# Substitutions in a nanobody against a citrate/malate response regulator

The surface covered by this nanobody spans a helical patch and a pair of strands joined by a loop. It belongs to an actinomycete response regulator of citrate/malate metabolism, and the sequence used may be just one domain of that protein. Every structure and binding outcome here comes from computation, with nothing measured.

Target sequence: MQTAELVRDALHSADDDLSATECAASTGLSRVSARRYLEHFAESGTAEVRLKYGTAGRPERRYHWIGT

Starting nanobody: QVQLVESGGGLVQAGDSLRLSCAASGRTSGILSVAWFRQAPGKEREFVAAIQWSGGRTYYADSVRGRFTISKDNAKNTVNLRMNSLKSEDTAIYYCAAILPDDDDDDNENGLEMYWGQGTQVTVSS

A model of the two together, with the target as the first chain:
């Protein structure tokens, strides 16, 4: 199974979106590897980068599945 | 490499409205979103509102939802915060921030870089 398919499946299965850390936990990849694949999907338009704002500080970068 | 200039702060009475502006210059094509934060004396800085640069999706803190409106003027690279029904608890320094990807740092868990304006004071008297 290709690593890209693991990441795509994790992203597609997410309730709404997921972070690189969550993707890494789901797939068994390193966070760095998971982020690289997620960014690939975002660059190709099959995923969307979203920002999650808390009560303070830096927002969290999250990825949402769009599809083809 | 993004410069932000806030304007529009001032002293107003409770119930008044005020509009803040944040003008962005420099490498604005890389901006993911622009957000407003505020910090009252003796408190932590808190998120107020944000607008995603592409598509215009907006986000609001619960404390301001329904009273504040964030918008973007694409022609001027300017983000506005319209603040209605101001209350004394809205008194703070308001900061705008540009949020960009930080792709060069493999150890950066968020992958984000922020550029901050200098802030503008909003004071709401009872």
């Amino acid at each position: 199974m290709q690593t890209a398919e693991l990441v795509r499946d994790a992203l597609h299965s997410a309730d709404d979106d997921l972070s690189a850390t969550e993707c890494a936990a789901s797939t068994g990849l390193s966070r760095v590897s998971a982020r690289r694949y997620l960014e690939h999907f975002a660059e190709s338009g099959t995923a969307e980068v979203r920002l999650k704002y808390g009560t303070a500080g830096r927002p969290e970068r999250r990825y949402h599945w769009i599809g083809t | 490499q993004v410069q932000l200039v806030e304007s529009g702060g001032g002293l107003v009475q409770a119930g008044d409205s005020l509009r803040l502006s944040c003008a962005a210059s420099g490498r604005t094509s890389g901006i993911l979103s622009v957000a407003w934060f505020r910090q009252a004396p003796g408190k932590e800085r808190e998120f107020v509102a944000a607008i995603q640069w592409s598509g215009g999706r907006t986000y609001y803190a619960d404390s301001v939802r329904g009273r504040f409106t964030i918008s973007k003027d694409n022609a001027k690279n300017t983000v506005n915060l319209r603040m209605n029904s101001l209350k004394s608890e809205d008194t703070a320094i308001y900061y705008c921030a540009a949020i960009l990807p930080d792709d060069d740092d493999d150890d950066n868990e968020n992958g984000l870089e922020m550029y901050w304006g200098q802030g503008t004071q909003v004071t709401v008297s009872s």

Residues are numbered sequentially along each chain, without an antibody numbering scheme. Each trial modifies the best design so far, called the reference, and its substitutions are kept only if the variant becomes the new reference. The starting nanobody has no reliably predicted position on the target.

## The binder's CDR3 and CDR1 loops

The first trial changes binder Met114 to Leu in CDR3, where no contacts can yet be assigned. Scoring against the target places the variant about level with the reference in predicted binding. Its position stays uncertain, so this exchange of hydrophobic side chains says little about the site.

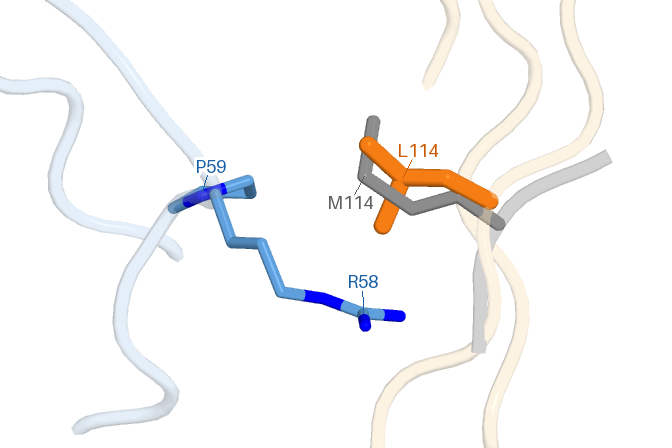
Met114 to Leu near target Arg58 and Pro59, with the old side chain gray, the new one orange and target residues blue. In every panel, a dashed line is a polar contact in that particular model; the text counts only contacts that most of the models share.

Next comes binder Asp106 to Glu, within CDR3's run of aspartates, again without known partners. The predicted affinity roughly equals that of the reference. Glutamate keeps the charge and adds reach, but no dependable binding arrangement emerges.

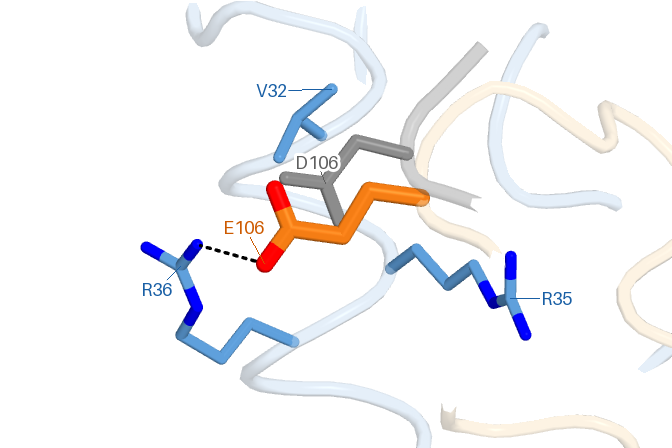
Asp106 to Glu, with target Val32, Arg35 and Arg36.

Two binder substitutions come together: Ser33 to Arg in CDR1 and Leu112 to Met in CDR3, neither at a position with established contacts. According to the structural model, the pair decreases binding. The complex remains unresolved, and the loss cannot be assigned to either change.

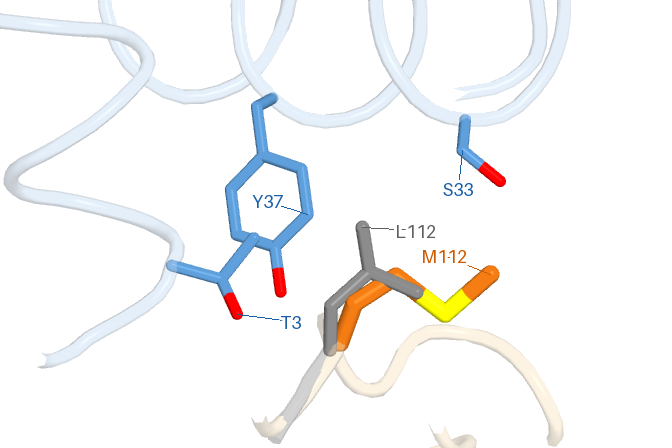
Leu112 to Met, with the old binder laid onto the new pose near target Thr3, Ser33 and Tyr37.

Binder Asp107 to Ser removes a CDR3 charge whose partners are unknown at this stage. Following this substitution, the target is expected to be bound about as well as by the reference. With the docking still uncertain, this does not show that the charge is dispensable.

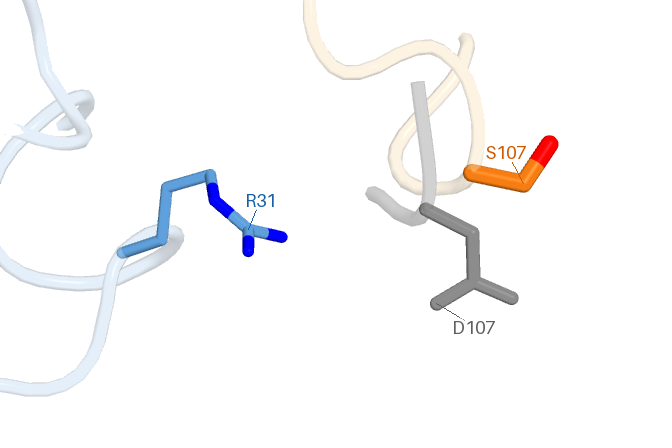
Asp107 to Ser beside target Arg31.

Binder Leu112 to Ile alters the branching of a side chain that also lacks assigned contacts. Scoring places the variant above the reference in predicted binding, and it becomes the new reference. The nanobody now docks convincingly, with Ile112 resting against target Arg58 and Pro59 and its backbone hydrogen bonding to Arg58. Isoleucine branches close to the backbone and favors extended conformations, which may steady this part of CDR3.

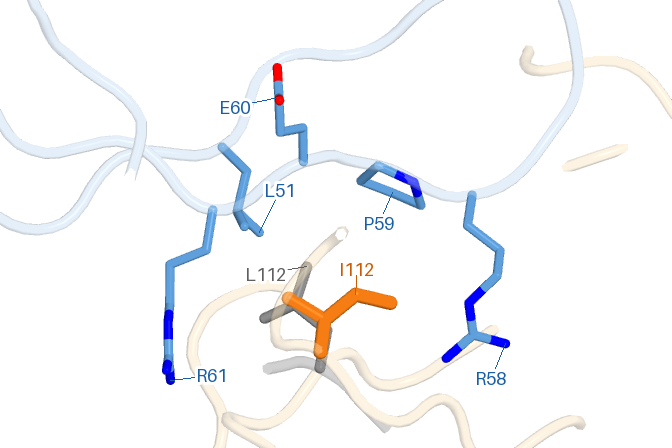
Leu112 to Ile, with target Leu51 and Arg58 through Arg61.

Binder Glu109 to Asp shortens a CDR3 residue that only grazes target Thr21, Arg31 and Arg35. The modelled affinity exceeds that of the reference, so Asp109 is carried forward. It forms a backbone hydrogen bond to target Arg58. Elsewhere, binder Pro101 meets target Arg61, the backbones of binder Asp103 and Asp104 bond to target Arg35, and Asp103 escapes the like charge of target Glu39. Although binder Asp106 loses contacts, the shorter acid seems to seat the whole loop better.

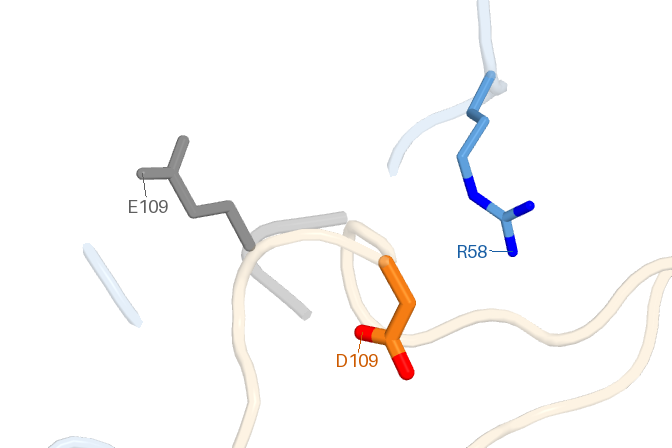
Glu109 to Asp near target Arg58, with the old binder laid onto the new pose.

## CDR3 against the target's helices and strands

This trial combines binder Asp104 to Pro and Asp107 to Glu. The backbone of Asp104 hydrogen bonds to target Arg35, while Asp107 lies against target Arg31 in a salt bridge. According to the structural model, binding decreases sharply, and the docking becomes unreliable. Proline could distort the backbone, or glutamate could misplace the charge; the trial cannot separate them.

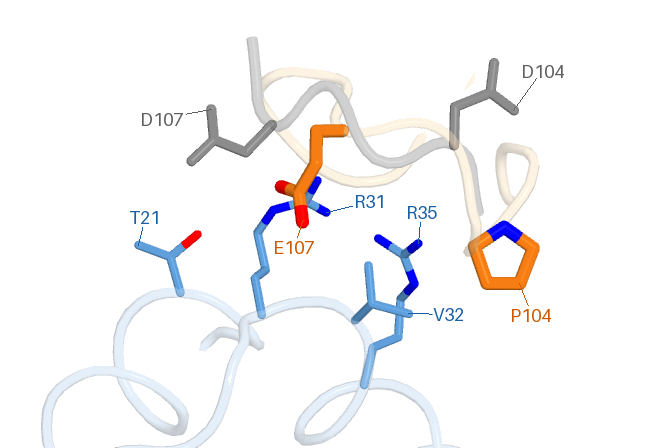
Asp104 to Pro and Asp107 to Glu, laid onto the earlier pose near target Thr21, Arg31, Val32 and Arg35.

Binder Asp104 to Tyr changes that same partner of target Arg35 on its own. The target is predicted to be bound far worse than by the reference. Tyr104 hardly reaches Arg35, and binder Asp103 loses both its backbone bond there and its salt bridge to target Arg61. Both replacements tried at 104 remove the acid, suggesting that a small, negative residue helps hold the loop near these arginines.

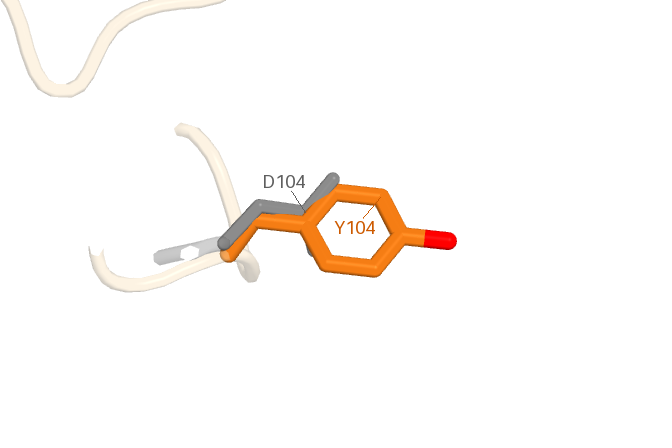
Asp104 to Tyr, with the old binder laid onto the new pose and no target residue close enough to draw.

Binder Ile99 to Val trims a CDR3 side chain nestled against target Leu51 and Pro59. Scoring puts its predicted binding far below the reference. No trustworthy complex remains. Valine is only one carbon smaller, so this hydrophobic contact probably depends on a close fit.

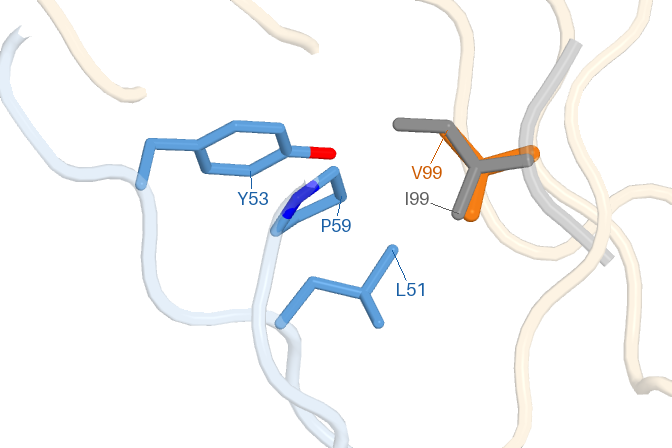
Ile99 to Val, with target Leu51, Tyr53 and Pro59.

Binder Pro101 to Val replaces the ring that leans on target Arg61. The computed affinity trails that of the reference by a wide margin, and the nanobody loses its defined position. Valine offers similar nonpolar bulk, so the missing ingredient may be proline's restraint on the backbone just before the acidic run.

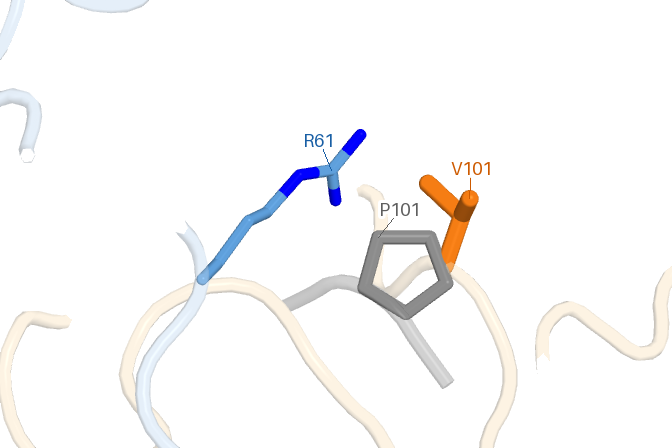
Pro101 to Val beside target Arg61.

Binder Asp107 to Tyr is paired with Gly111 to Gln. Asp107 forms the salt bridge to target Arg31, and the backbone of Gly111 hydrogen bonds to target Arg61. In the structural model, the pair greatly weakens binding and leaves no credible docking. Lost charge at 107 or crowding at 111 could be responsible, but neither is tested alone.

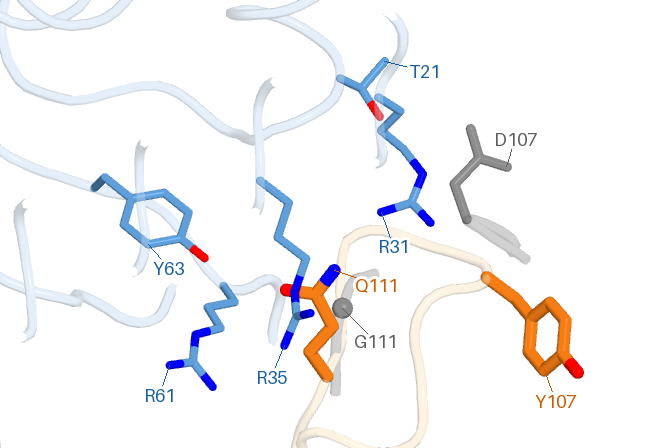
Asp107 to Tyr and Gly111 to Gln, with target Thr21, Arg31, Arg35, Arg61 and Tyr63.

## Around the edges of the interface

Binder Arg57 to Gly removes a CDR2 positive charge lying close to another, target Arg50. Following this substitution, the target is expected to be bound far worse than by the reference. The model can no longer place the nanobody securely. The contacts do not explain this, since removing a repulsion should help; perhaps glycine loosens CDR2 or gives up useful bulk.

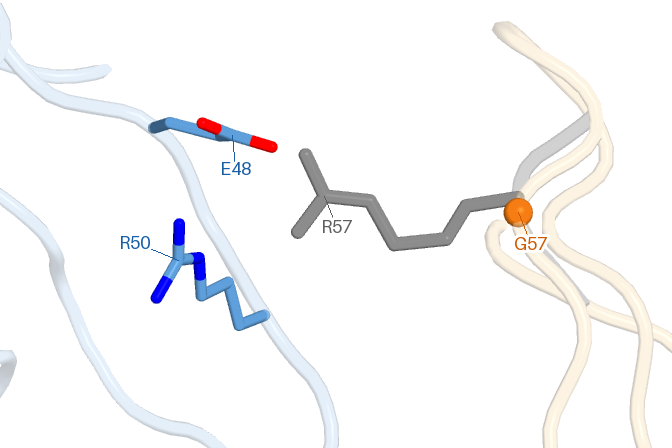
Arg57 to Gly, with target Glu48 and Arg50.

Binder Asn108 to Trp enlarges a CDR3 residue that merely brushes target Arg58. Scoring places the variant below the reference in predicted binding. The tryptophan makes only glancing contact with target Thr21 and Arg31. Binder Asp109 gains a hydrogen bond to Thr21, but binder Phe37, Pro101 and Asp104 lose contacts with target Pro59, Arg61 and Arg35, respectively. The large ring apparently shifts the loop without finding a pocket.

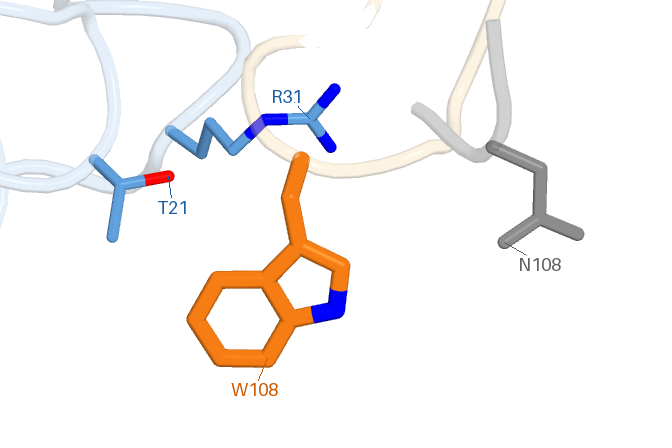
Asn108 to Trp near target Thr21 and Arg31, with the old binder laid onto the new pose.

## The target's strand pair and connecting loop

Binder Ile112 to Tyr replaces a residue that sits against target Arg58, Pro59 and Arg61 and bonds to Arg58 through its backbone. The predicted affinity falls far short of the reference, with no reliable arrangement left. A long aromatic side chain probably fits poorly where the compact isoleucine lies.

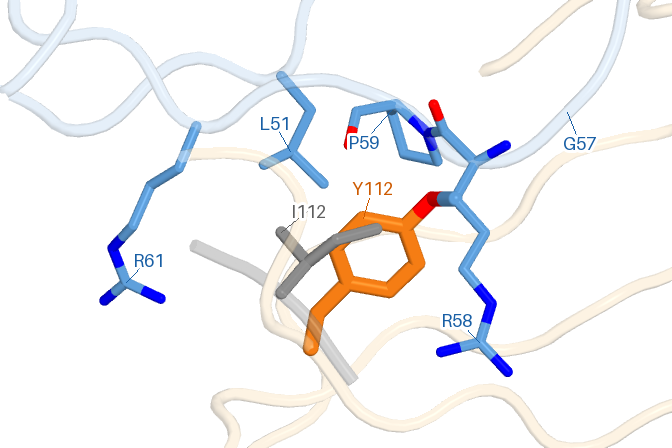
Ile112 to Tyr, with target Leu51, Gly57, Arg58, Pro59 and Arg61.

Binder Ser33 to Asp changes a CDR1 residue that hydrogen bonds to target Tyr53. According to the structural model, binding increases, making this the new reference. Asp33 keeps the bond and adds close contact with target Leu51 and Tyr53. Binder Ile99 also reaches Tyr53, and binder Arg57 settles against target Arg50, although some contacts, including that of binder Pro101, drop out. A carboxylate is a good acceptor for a tyrosine hydroxyl, which may explain the gain.

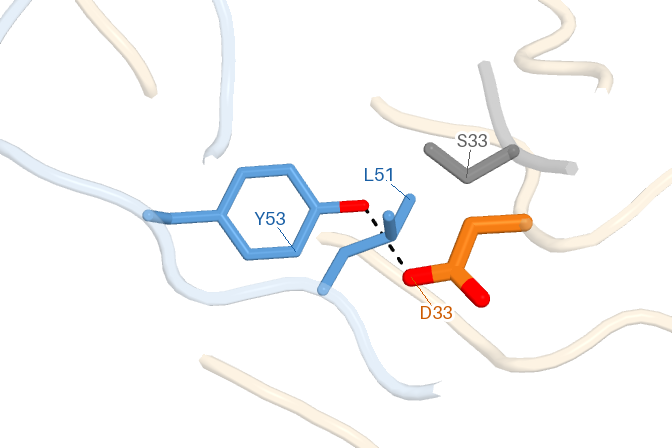
Ser33 to Asp, with target Leu51 and Tyr53.

Binder Asn108 to Asp comes with Asn110 to Leu. Asn108 now just skims target Arg31 and Arg35, and Asn110 is similarly loose against target Arg58, Pro59 and Glu60. The target is predicted to be bound better than by the reference, and both substitutions are kept. Leu110 lies against Arg58 and Glu60 and makes a backbone-to-backbone hydrogen bond with target Arg61, which binder Pro101 touches again. Asp108 only grazes Arg58. Leucine may cover the nonpolar stems of the charged side chains while aspartate complements the basic surface, but their contributions cannot be separated.

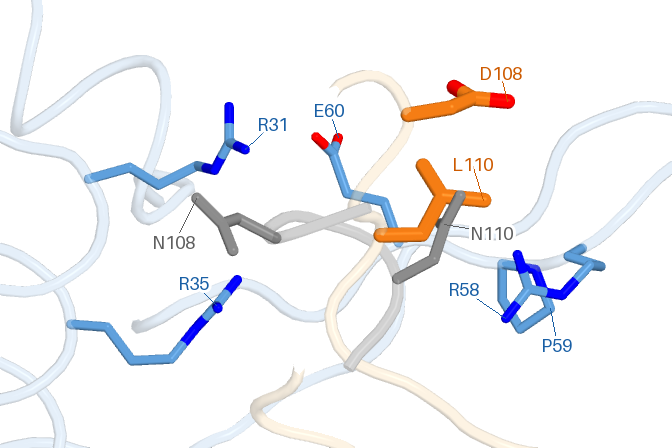
Asn108 to Asp and Asn110 to Leu, with target Arg31, Arg35, Arg58, Pro59 and Glu60.

Binder Met114 to Tyr replaces a flexible side chain now resting on target Arg58 and Pro59. Scoring ranks its predicted binding far below the reference. Tyrosine keeps only the Arg58 contact, and backbone bonds disappear between binder Phe47 and target Thr55 and between binder Leu110 and target Arg61. Since leucine made little difference earlier, albeit without a settled complex, the rigid ring's bulk is a plausible cause.

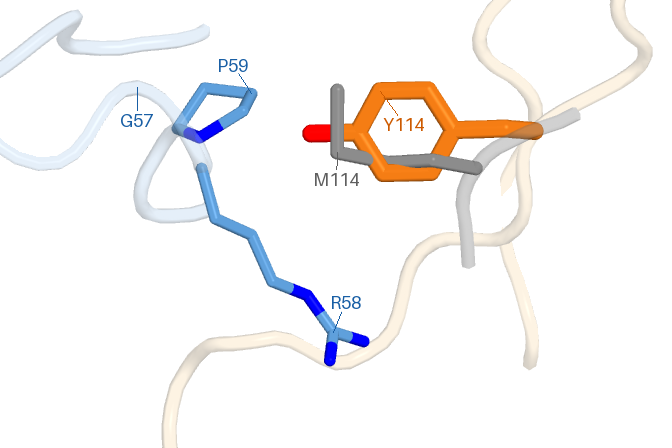
Met114 to Tyr, with target Gly57, Arg58 and Pro59.

Binder Ile112 to Leu restores the original residue in place of the isoleucine touching target Arg58, Pro59 and Arg61. The computed affinity trails that of the reference. Leucine contacts target Leu51, Pro59 and Arg61 but loses Arg58, including the backbone bond, and binder Leu110 loses its backbone bond to Arg61. Shape therefore seems to matter here beyond hydrophobicity.

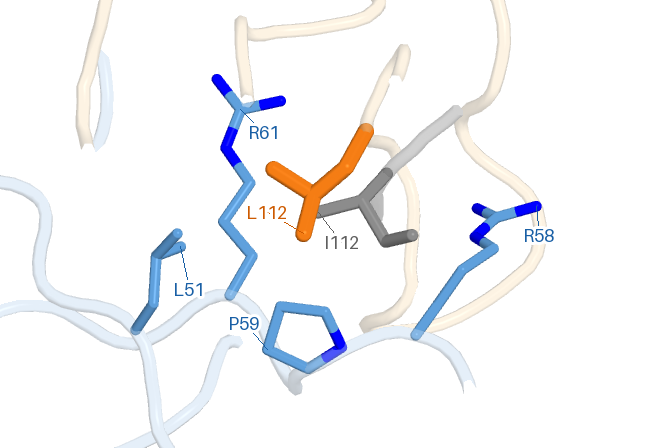
Ile112 to Leu, with target Leu51, Arg58, Pro59 and Arg61.

## What this target wants from a binder

The best design carries Ser33 to Asp, Asn108 to Asp, Glu109 to Asp, Asn110 to Leu and Leu112 to Ile. It has a confidently modelled interface and is predicted to bind far better than the starting nanobody.

Final nanobody: QVQLVESGGGLVQAGDSLRLSCAASGRTSGILDVAWFRQAPGKEREFVAAIQWSGGRTYYADSVRGRFTISKDNAKNTVNLRMNSLKSEDTAIYYCAAILPDDDDDDDDLGIEMYWGQGTQVTVSS

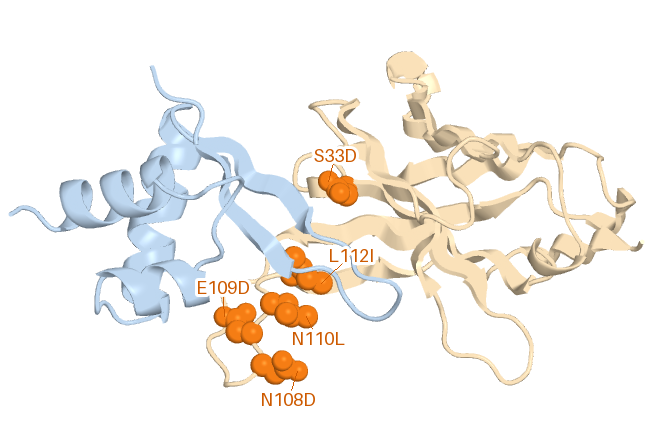
The final complex, with the target pale blue, the binder pale orange and side chains that differ from the start as orange spheres.

The predictions favor closely fitted aliphatic residues against target Leu51 and Arg58 through Arg61: isoleucine at binder positions 99 and 112, methionine at 114, and leucine at 110, supported only in combination with Asp108. Backbone hydrogen bonds from binder residues 110 to 112 secure this stretch, and proline is preferred at 101.

On the helical side, they favor short acids. Binder Asp105 forms a salt bridge with target Arg31, and Asp109 with both Arg31 and Arg35, while Asp103 pairs with Arg61 on the strand. Target Tyr53 suits a small hydrogen bond acceptor, binder Asp33, with binder Ala35, Phe47, Ala50, Tyr59 and Ile99 surrounding the ring.

The models argue against aromatic replacements at binder positions 104, 108, 112 and 114, against trimming Ile99, and against exchanging Arg57 for glycine merely because it sits near a like charge.